The binder covered a mostly helical surface of an acyl carrier protein from Limimaricola, where acidic side chains lay beside a nonpolar stretch that ran into a loop. The binder was a 119-residue nanobody, numbered here sequentially along its chain and not by an antibody scheme. All structures and binding effects are model predictions, and experiments might show something different.

Target sequence: MSSGEPFEALTLKTSELAHLMDKAETTRRRAIAERVADWDEENFADDPVATEQIGGSIERIEVALDDLFLMRAAYVFDGRRDEVSVPVSDLVDLLMETDFN

Starting nanobody: QVQLVESGGGLVQAGGSLRLSCAASGITSIFAVLGWYRQAPGKERELVAGITLRSGSTYYADSVKGRFTISRDNAKNTVYLQMNSLKPEDTAVYYCAAMEESGDFYAYWGQGTQVTVSS

Predicted complex (target, then binder):
């Protein structure tokens, strides 16, 4: 997450961050489901390159989903804090959908 | 159900090392996080280090990067926190915690173990 250099952080309401994280989770789970459906409809049984490409795409989204869970653990966890300080780089990663295209 | 049993805390001099252990059972989610949180007097609890059970991805708080290492032993369902180069500001109660992804966000907590770093 952090590149090892201090970056500016923003203070957010924990409830707003949790909402953004829930939206990001929904998007990532939908992207996995779409790729699984593509695989199931498919003619990929005898095409190892296409199979590897879809599998790799699913794995990348699953890693992004794991990273999201780690962010929840770091910043939201039990929801008892009213506000939380989040590095800007983490917020940008949360809002960008670069891993799904 | 999820059960967490912590061990390894204690008193150590600055510059020293400790290894915390957390035995976890009952974790059924593929996407669970196990982690170590700490709470110093007068401060909010913070995640120190976390690891995902699915992929083994890790997180470290900036204040401990390069000094602490989280690891797991899948054969024993045990998570470790190796704490090196300890500083007085690492003094806190350390909690093992687990998070499942089973629809609602949950955190399960151990009872905590005291780590005290003297100068």
């Amino acid at each position: 997450m952090s590149s090892g250099e201090p970056f500016e952080a923003l203070t957010l309401k924990t409830s707003e961050l949790a909402h953004l994280m829930d939206k990001a989770e929904t998007t990532r789970r939908r992207a996995i489901a779409e790729r699984v459906a593509d695989w199931d409809e498919e003619n990929f049984a005898d095409d190892p390159v296409a199979t590897e490409q879809i599998g790799g795409s699913i794995e990348r989204i699953e890693v992004a989903l794991d990273d999201l869970f780690l962010m929840r653990a770091a910043y939201v966890f039990d929801g008892r804090r009213d506000e939380v300080s989040v590095p800007v780089s983490d917020l940008v990663d949360l809002l960008m959908e670069t891993d799904f295209n | 159900q999820v059960q967490l049993v912590e061990s390894g805390g204690g008193l150590v001099q600055a510059g020293g090392s400790l290894r915390l252990s957390c035995a976890a059972s009952g974790i059924t989610s593929i996407f669970a996080v196990l982690g170590w949180y700490r709470q110093a007097p007068g401060k909010e609890r913070e995640l120190v280090a976390g690891i995902t059970l699915r992929s083994g991805s890790t997180y470290y708080a900036d204040s401990v990067k390069g000094r602490f290492t989280i690891s797991r032993d899948n054969a024993k369902n045990t998570v470790y926190l190796q704490m090196n180069s300890l500083k007085p500001e690492d003094t806190a109660v350390y909690y093992c915690a687990a998070m499942e992804e089973s629809g609602d966000f949950y955190a399960y907590w151990g009872q905590g173990t005291q780590v005290t770093v003297s100068s």

Each mutant was made from, and compared with, the best design up to that point, called the incumbent.

## Mutant 1: T52H

Should T52H be adopted, the target is predicted to be held far more weakly. Binder Thr52, in CDR2, had packed against target Asp66 and Leu70, and with histidine there the nanobody could not be placed reliably. The ring was probably too bulky for that space.

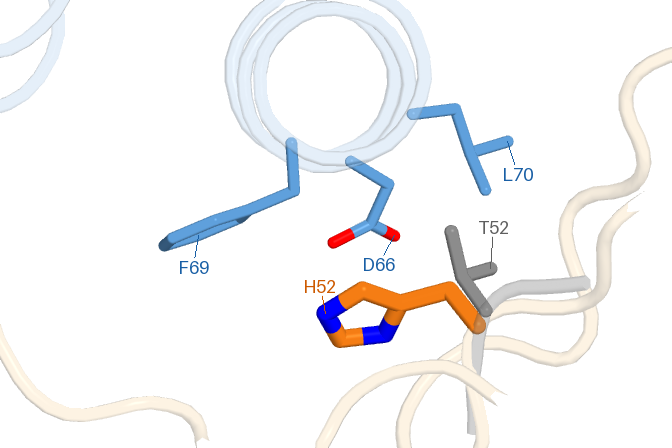
T52H near target Asp66, Phe69 and Leu70, with the old side chain gray, the new one orange and target residues blue. Only one of the repeated predictions is pictured each time, with dashes for its possible hydrogen bonds; the discussion ignores those that don't recur across predictions.

## Mutant 2: T52S/S57T/F105L

The predicted effect of T52S/S57T/F105L was much weaker binding. In the incumbent, Thr52 lay against target Asp66 and Leu70, Ser57 grazed the same helix, and CDR3 Phe105 rested on target Arg72 and Phe77. Although all three changes were chemically mild, no dependable complex emerged, and none could be singled out as the cause.

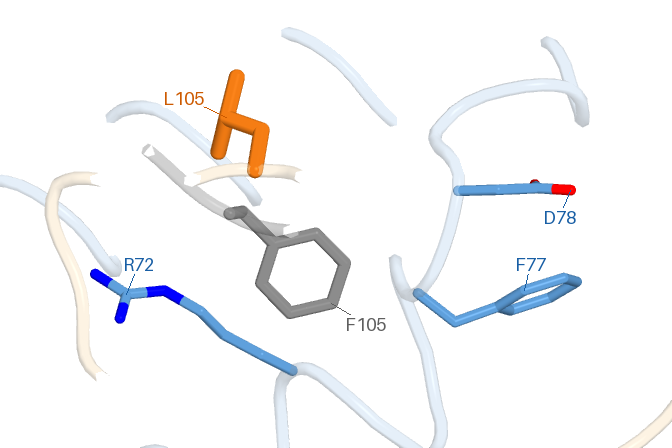
F105L laid onto the earlier design's pose, with target Arg72, Phe77 and Asp78.

## Mutant 3: G56S/S57R/D104G

The G56S/S57R/D104G mutant was predicted to bind more strongly than the incumbent, and it was carried forward. Where CDR2 Ser57 had only brushed the helix, arginine packed on target Val63 and Asp66 and formed a salt bridge with Asp67. Binder position 56 had no lasting contact before or after, and Gly104 gained just a light touch on target Arg72. A long cation reaching an acidic patch was the most plausible source of the gain, though it was not tested alone.

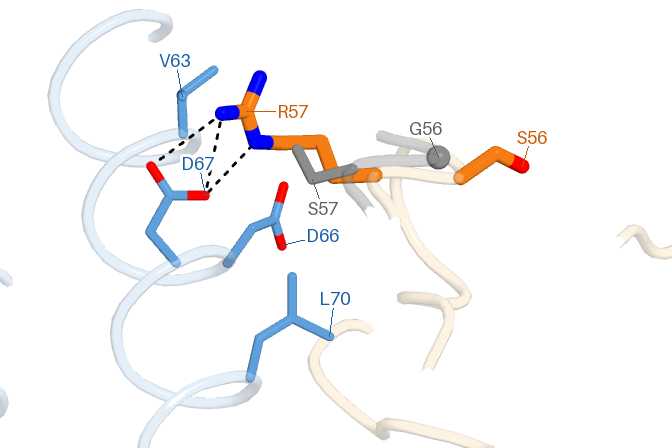
S57R and G56S with target Val63, Asp66, Asp67 and Leu70.

## Mutant 4: I30R/G103S

Upon I30R/G103S, the complex was predicted to form more readily, and this mutant became the incumbent. Neither position, in CDR1 and CDR3 respectively, held a steady contact before or after, so any effect was probably indirect. Binder Thr52 and the Ser55 backbone gained hydrogen bonds to target Asp66. Binder Ala32 settled onto target Phe69, while binder Phe31 left Leu65 and Phe69.

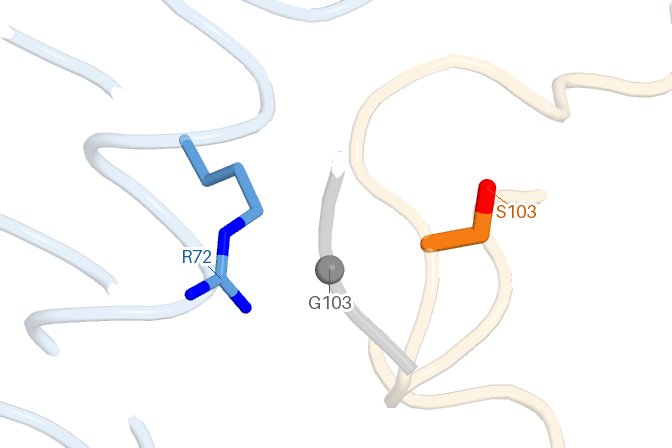
G103S with target Arg72.

## Mutant 5: R57Y/E101F/F105K

With R57Y/E101F/F105K, the expected hold on the target was far weaker. No reliable binding arrangement was found. The changes removed the charges behind the salt bridges from binder Arg57 to target Asp67 and from binder Glu101 to target Arg29. They also replaced Phe105, by then lying against target Gly79, with a cation. Lost charge pairing was a reasonable but unproven explanation.

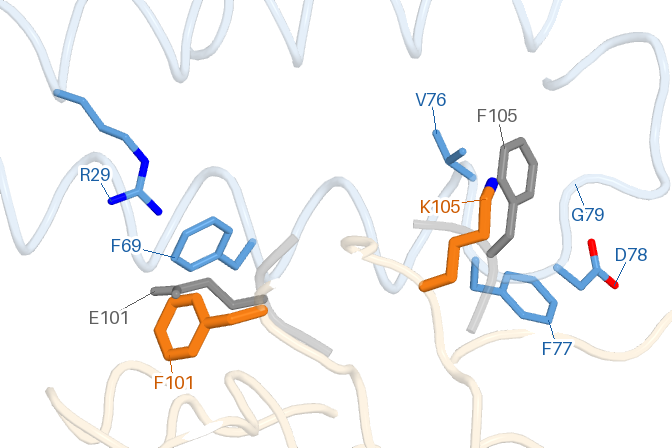
E101F and F105K laid onto the earlier design's pose, with target Arg29, Phe69 and Val76 to Gly79.

## Mutant 6: S56G/G104D/F105G

S56G/G104D/F105G left computed binding neither stronger nor weaker, so the incumbent stayed. Binder position 105 went from packing on target Gly79 to skimming Phe77, and the restored Gly56 and Asp104 made no steady contact. Binder Ser103 gained a hydrogen bond to target Asp22, while binder Tyr37, Arg45 and Ser55 each lost an interaction. Undoing both of the changes that had accompanied S57R at no net cost supported a role for Arg57, although F105G complicated the comparison.

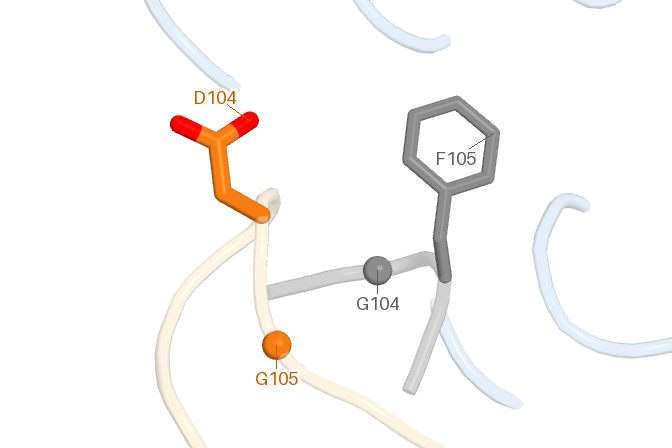
F105G and G104D, with the old binder laid onto the new pose and no target residue close enough to be drawn.

## Mutant 7: A32Y/S55A/R57P

The A32Y/S55A/R57P mutant was expected to bind more weakly than the incumbent. Binder Tyr32 only grazed target Phe69, on which the smaller alanine had packed. Ala55 lost the hydrogen bonds that serine had made to target Asp66. Pro57 lay against Asp66 and Leu70 but could not pair with Asp67. Nonpolar replacements seemed poorly matched to this acidic patch, though the separate costs were unresolved.

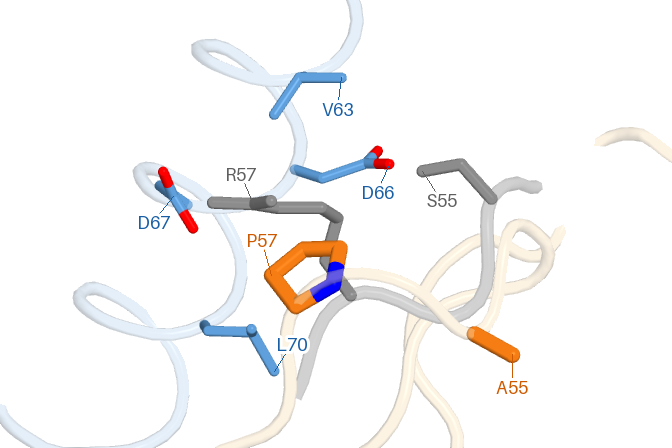
R57P and S55A with target Val63, Asp66, Asp67 and Leu70.

## Mutant 8: R54A

Upon R54A, the modelled complex formed about as readily, and the change was not kept. CDR2 Arg54 had made a salt bridge with target Asp66 and a hydrogen bond to the Glu62 backbone, whereas alanine scarcely reached Asp66. These bonds apparently added little, perhaps because they only repaid the cost of ordering a flexible side chain and stripping away its water.

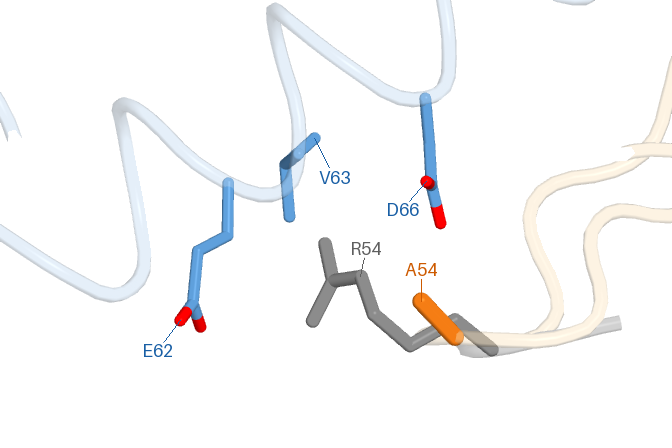
R54A with target Glu62, Val63 and Asp66.

## Mutant 9: T52A

Should T52A be adopted, the target is predicted to be held about equally tightly. The incumbent was retained. Binder Ala52 gave up the hydrogen bond to target Asp66 but still packed on Asp66 and Leu70, while binder Arg57 shifted its packing from Asp66 to Asp67. Taken with T52H, this suggested that small size mattered more here than the hydroxyl, which left the result for the T52S-containing mutant unexplained.

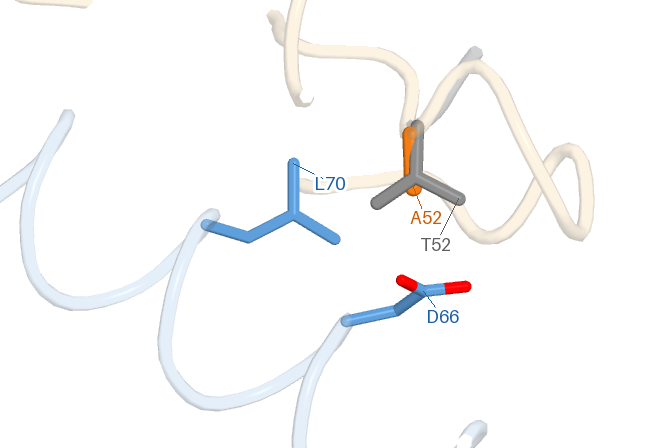
T52A with target Asp66 and Leu70.

## Mutant 10: I51P/S55V/Y59W

The expected effect of I51P/S55V/Y59W was a large loss of binding. Binder Ile51 had lightly touched target Leu70, Ser55 had hydrogen-bonded to Asp66, and Tyr59 had covered Leu70 and Ala74. The mutant gave no trustworthy structure of the complex. Proline may have distorted the strand leading into the CDR2 turn, valine lacked the hydroxyl, and tryptophan may have been too large.

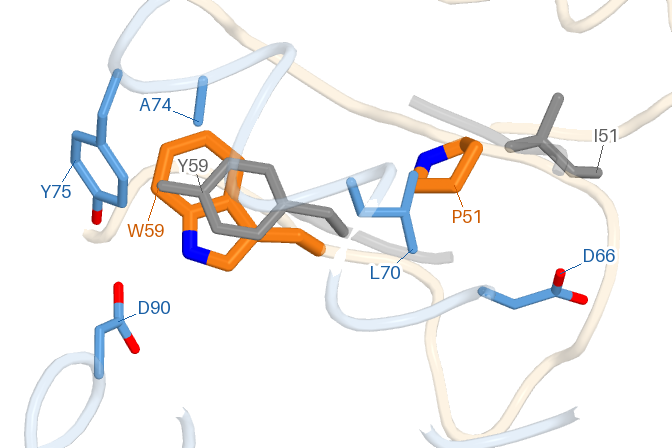
Y59W and I51P laid onto the earlier design's pose, with target Asp66, Leu70, Ala74, Tyr75 and Asp90.

## Mutant 11: V33Q/T58D

The V33Q/T58D mutant was predicted to bind far more weakly than the incumbent. CDR1 Val33 had packed on target Phe69 and Leu70; glutamine kept Leu70 and hydrogen-bonded to the Asp66 backbone, but left Phe69. Binder Asp58 lost threonine's faint contact with Leu70. The nanobody shifted, and new CDR3 backbone bonds to target Arg29 and Arg72 came at the expense of framework bonds to Ala73 and Arg81. A polar group on the nonpolar patch, or added negative charge near an acidic helix, could have been responsible.

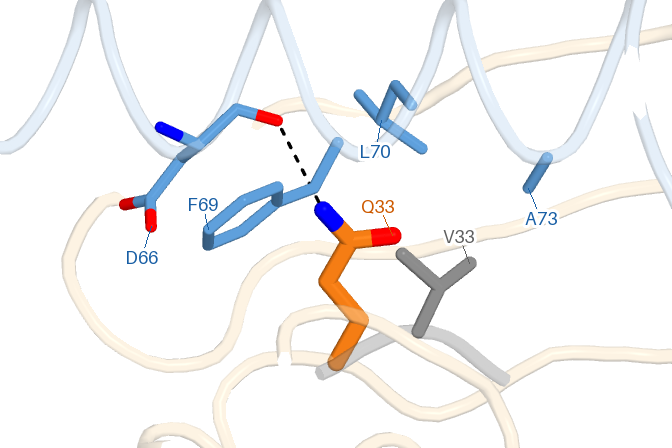
V33Q with target Asp66, Phe69, Leu70 and Ala73.

## Mutant 12: A32M/V33L/M99V

Upon A32M/V33L/M99V, the complex was predicted to form less readily. Binder Met32 and Leu33 kept their predecessors' contacts, but CDR3 Val99 packed on target Phe69 instead of reaching Ala73 and Phe77 as methionine had. Binder Glu101 slipped off Phe69 and came near the like-charged target Glu25, and binder Arg45 lost its backbone bond to Arg81. Since every change preserved nonpolar character, shape probably mattered too.

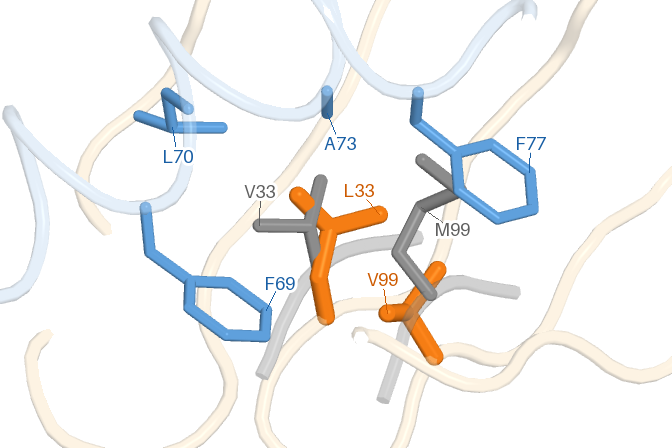
V33L and M99V with target Phe69, Leu70, Ala73 and Phe77.

## Mutant 13: G50D

With G50D, the predicted grip on the target was far weaker. Binder Gly50, at the start of CDR2, had only just met target Leu70, and with aspartate there no credible docked arrangement remained. A carboxylate facing this nonpolar surface would presumably be buried without a partner.

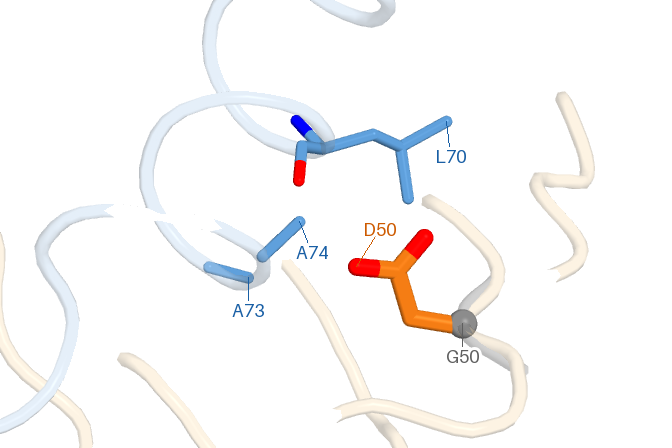
G50D laid onto the earlier design's pose, with target Leu70, Ala73 and Ala74.

## Mutant 14: G50Y/S55R/G104V

The computed effect of G50Y/S55R/G104V was much weaker binding. Binder Tyr50 packed on target Leu70, Ala73 and Phe77. Arg55 traded serine's hydrogen bonds to Asp66 for salt bridges with target Glu59 and Glu62, and Val104 lost a slight contact with target Arg72. However, the nanobody moved, breaking framework bonds to Ala73 and Arg81 and bringing binder Arg54 near the like-charged target Arg29. The new contacts appeared not to compensate for that displacement.

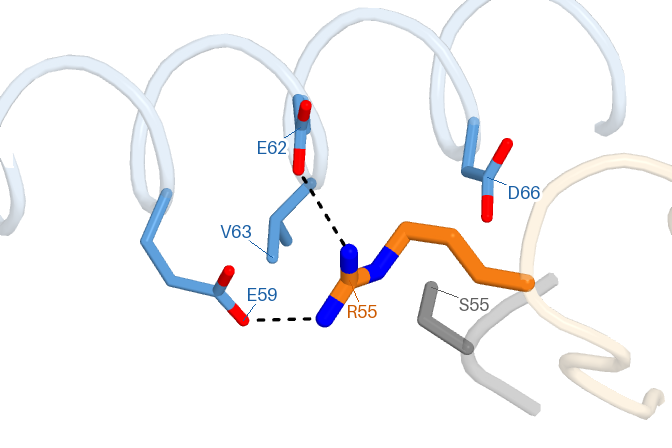
S55R with target Glu59, Glu62, Val63 and Asp66.

## Mutant 15: G50L

The G50L mutant was expected to bind more weakly than the incumbent. Binder Leu50 packed on target Leu70 and Ala73, but binder Val33 lost Leu70, Leu47 lost Ala73, and Thr52 lost its hydrogen bond to Asp66. Even a nonpolar side chain seemed to displace its neighbors. Lack of room would account for all the substitutions tried at this position.

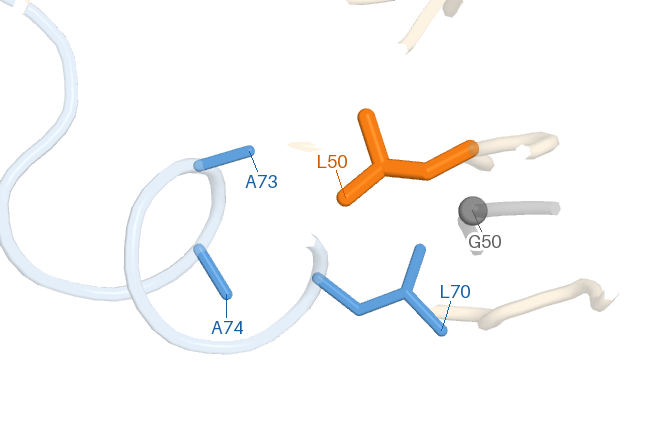
G50L with target Leu70, Ala73 and Ala74.

## Mutant 16: Y106P

Upon Y106P, the modelled complex formed more readily, and the change was kept. CDR3 Tyr106 had made only glancing contact with target Phe77, whereas proline packed against it. Proline rings sit well on aromatic faces, and the restricted backbone may also have steadied the loop.

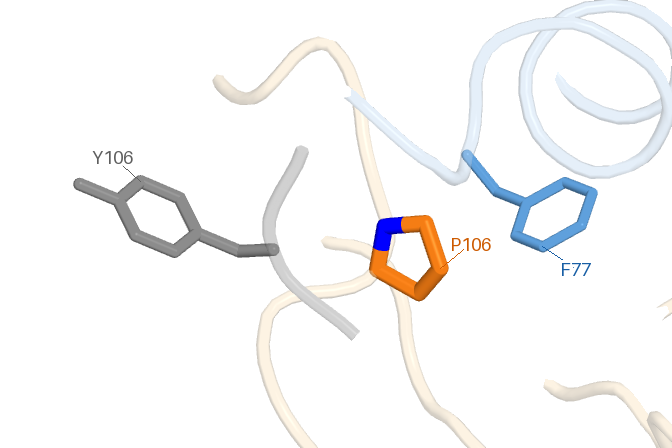
Y106P with target Phe77.

## What the predictions favored

The best design was mutant 16, which carried I30R/G56S/S57R/G103S/D104G/Y106P. It was predicted to bind far better than the starting nanobody, with moderate confidence in the interface.

Final nanobody: QVQLVESGGGLVQAGGSLRLSCAASGITSRFAVLGWYRQAPGKERELVAGITLRSSRTYYADSVKGRFTISRDNAKNTVYLQMNSLKPEDTAVYYCAAMEESSGFPAYWGQGTQVTVSS

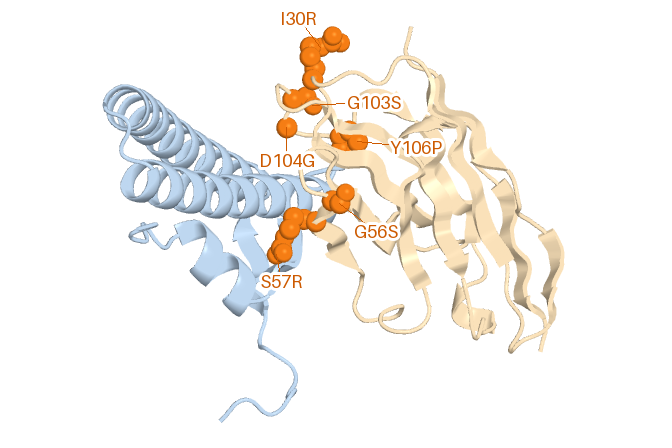
The final complex, with the target pale blue, the binder pale orange and side chains that differ from the start as orange spheres.

The predictions favored close nonpolar packing along target Phe69, Leu70, Ala73, Ala74 and Phe77. Binder Ala32, Val33, Leu47, Tyr59 and Met99 covered the helix, while Tyr37, Arg45, Phe105 and Pro106 met Phe77. Room appeared limited, with glycine preferred at binder position 50 and a small residue, threonine or alanine, at 52.

Around that core, the favored designs paired binder Ser55 with target Asp66, binder Arg57 with target Asp67, and binder Glu101 with target Arg29, although none of these was tested alone. Framework Tyr37 bonded to the target Ala73 backbone, and Glu44 and Arg45 engaged target Arg81. The salt bridge from binder Arg54 and the hydroxyl of Thr52 seemed dispensable individually.

The predictions argued against bulk or charge at binder position 50 and a ring at 52. Less directly, they disfavored polar or larger residues at 32 and 33, and new contacts gained by pulling the framework away from its own.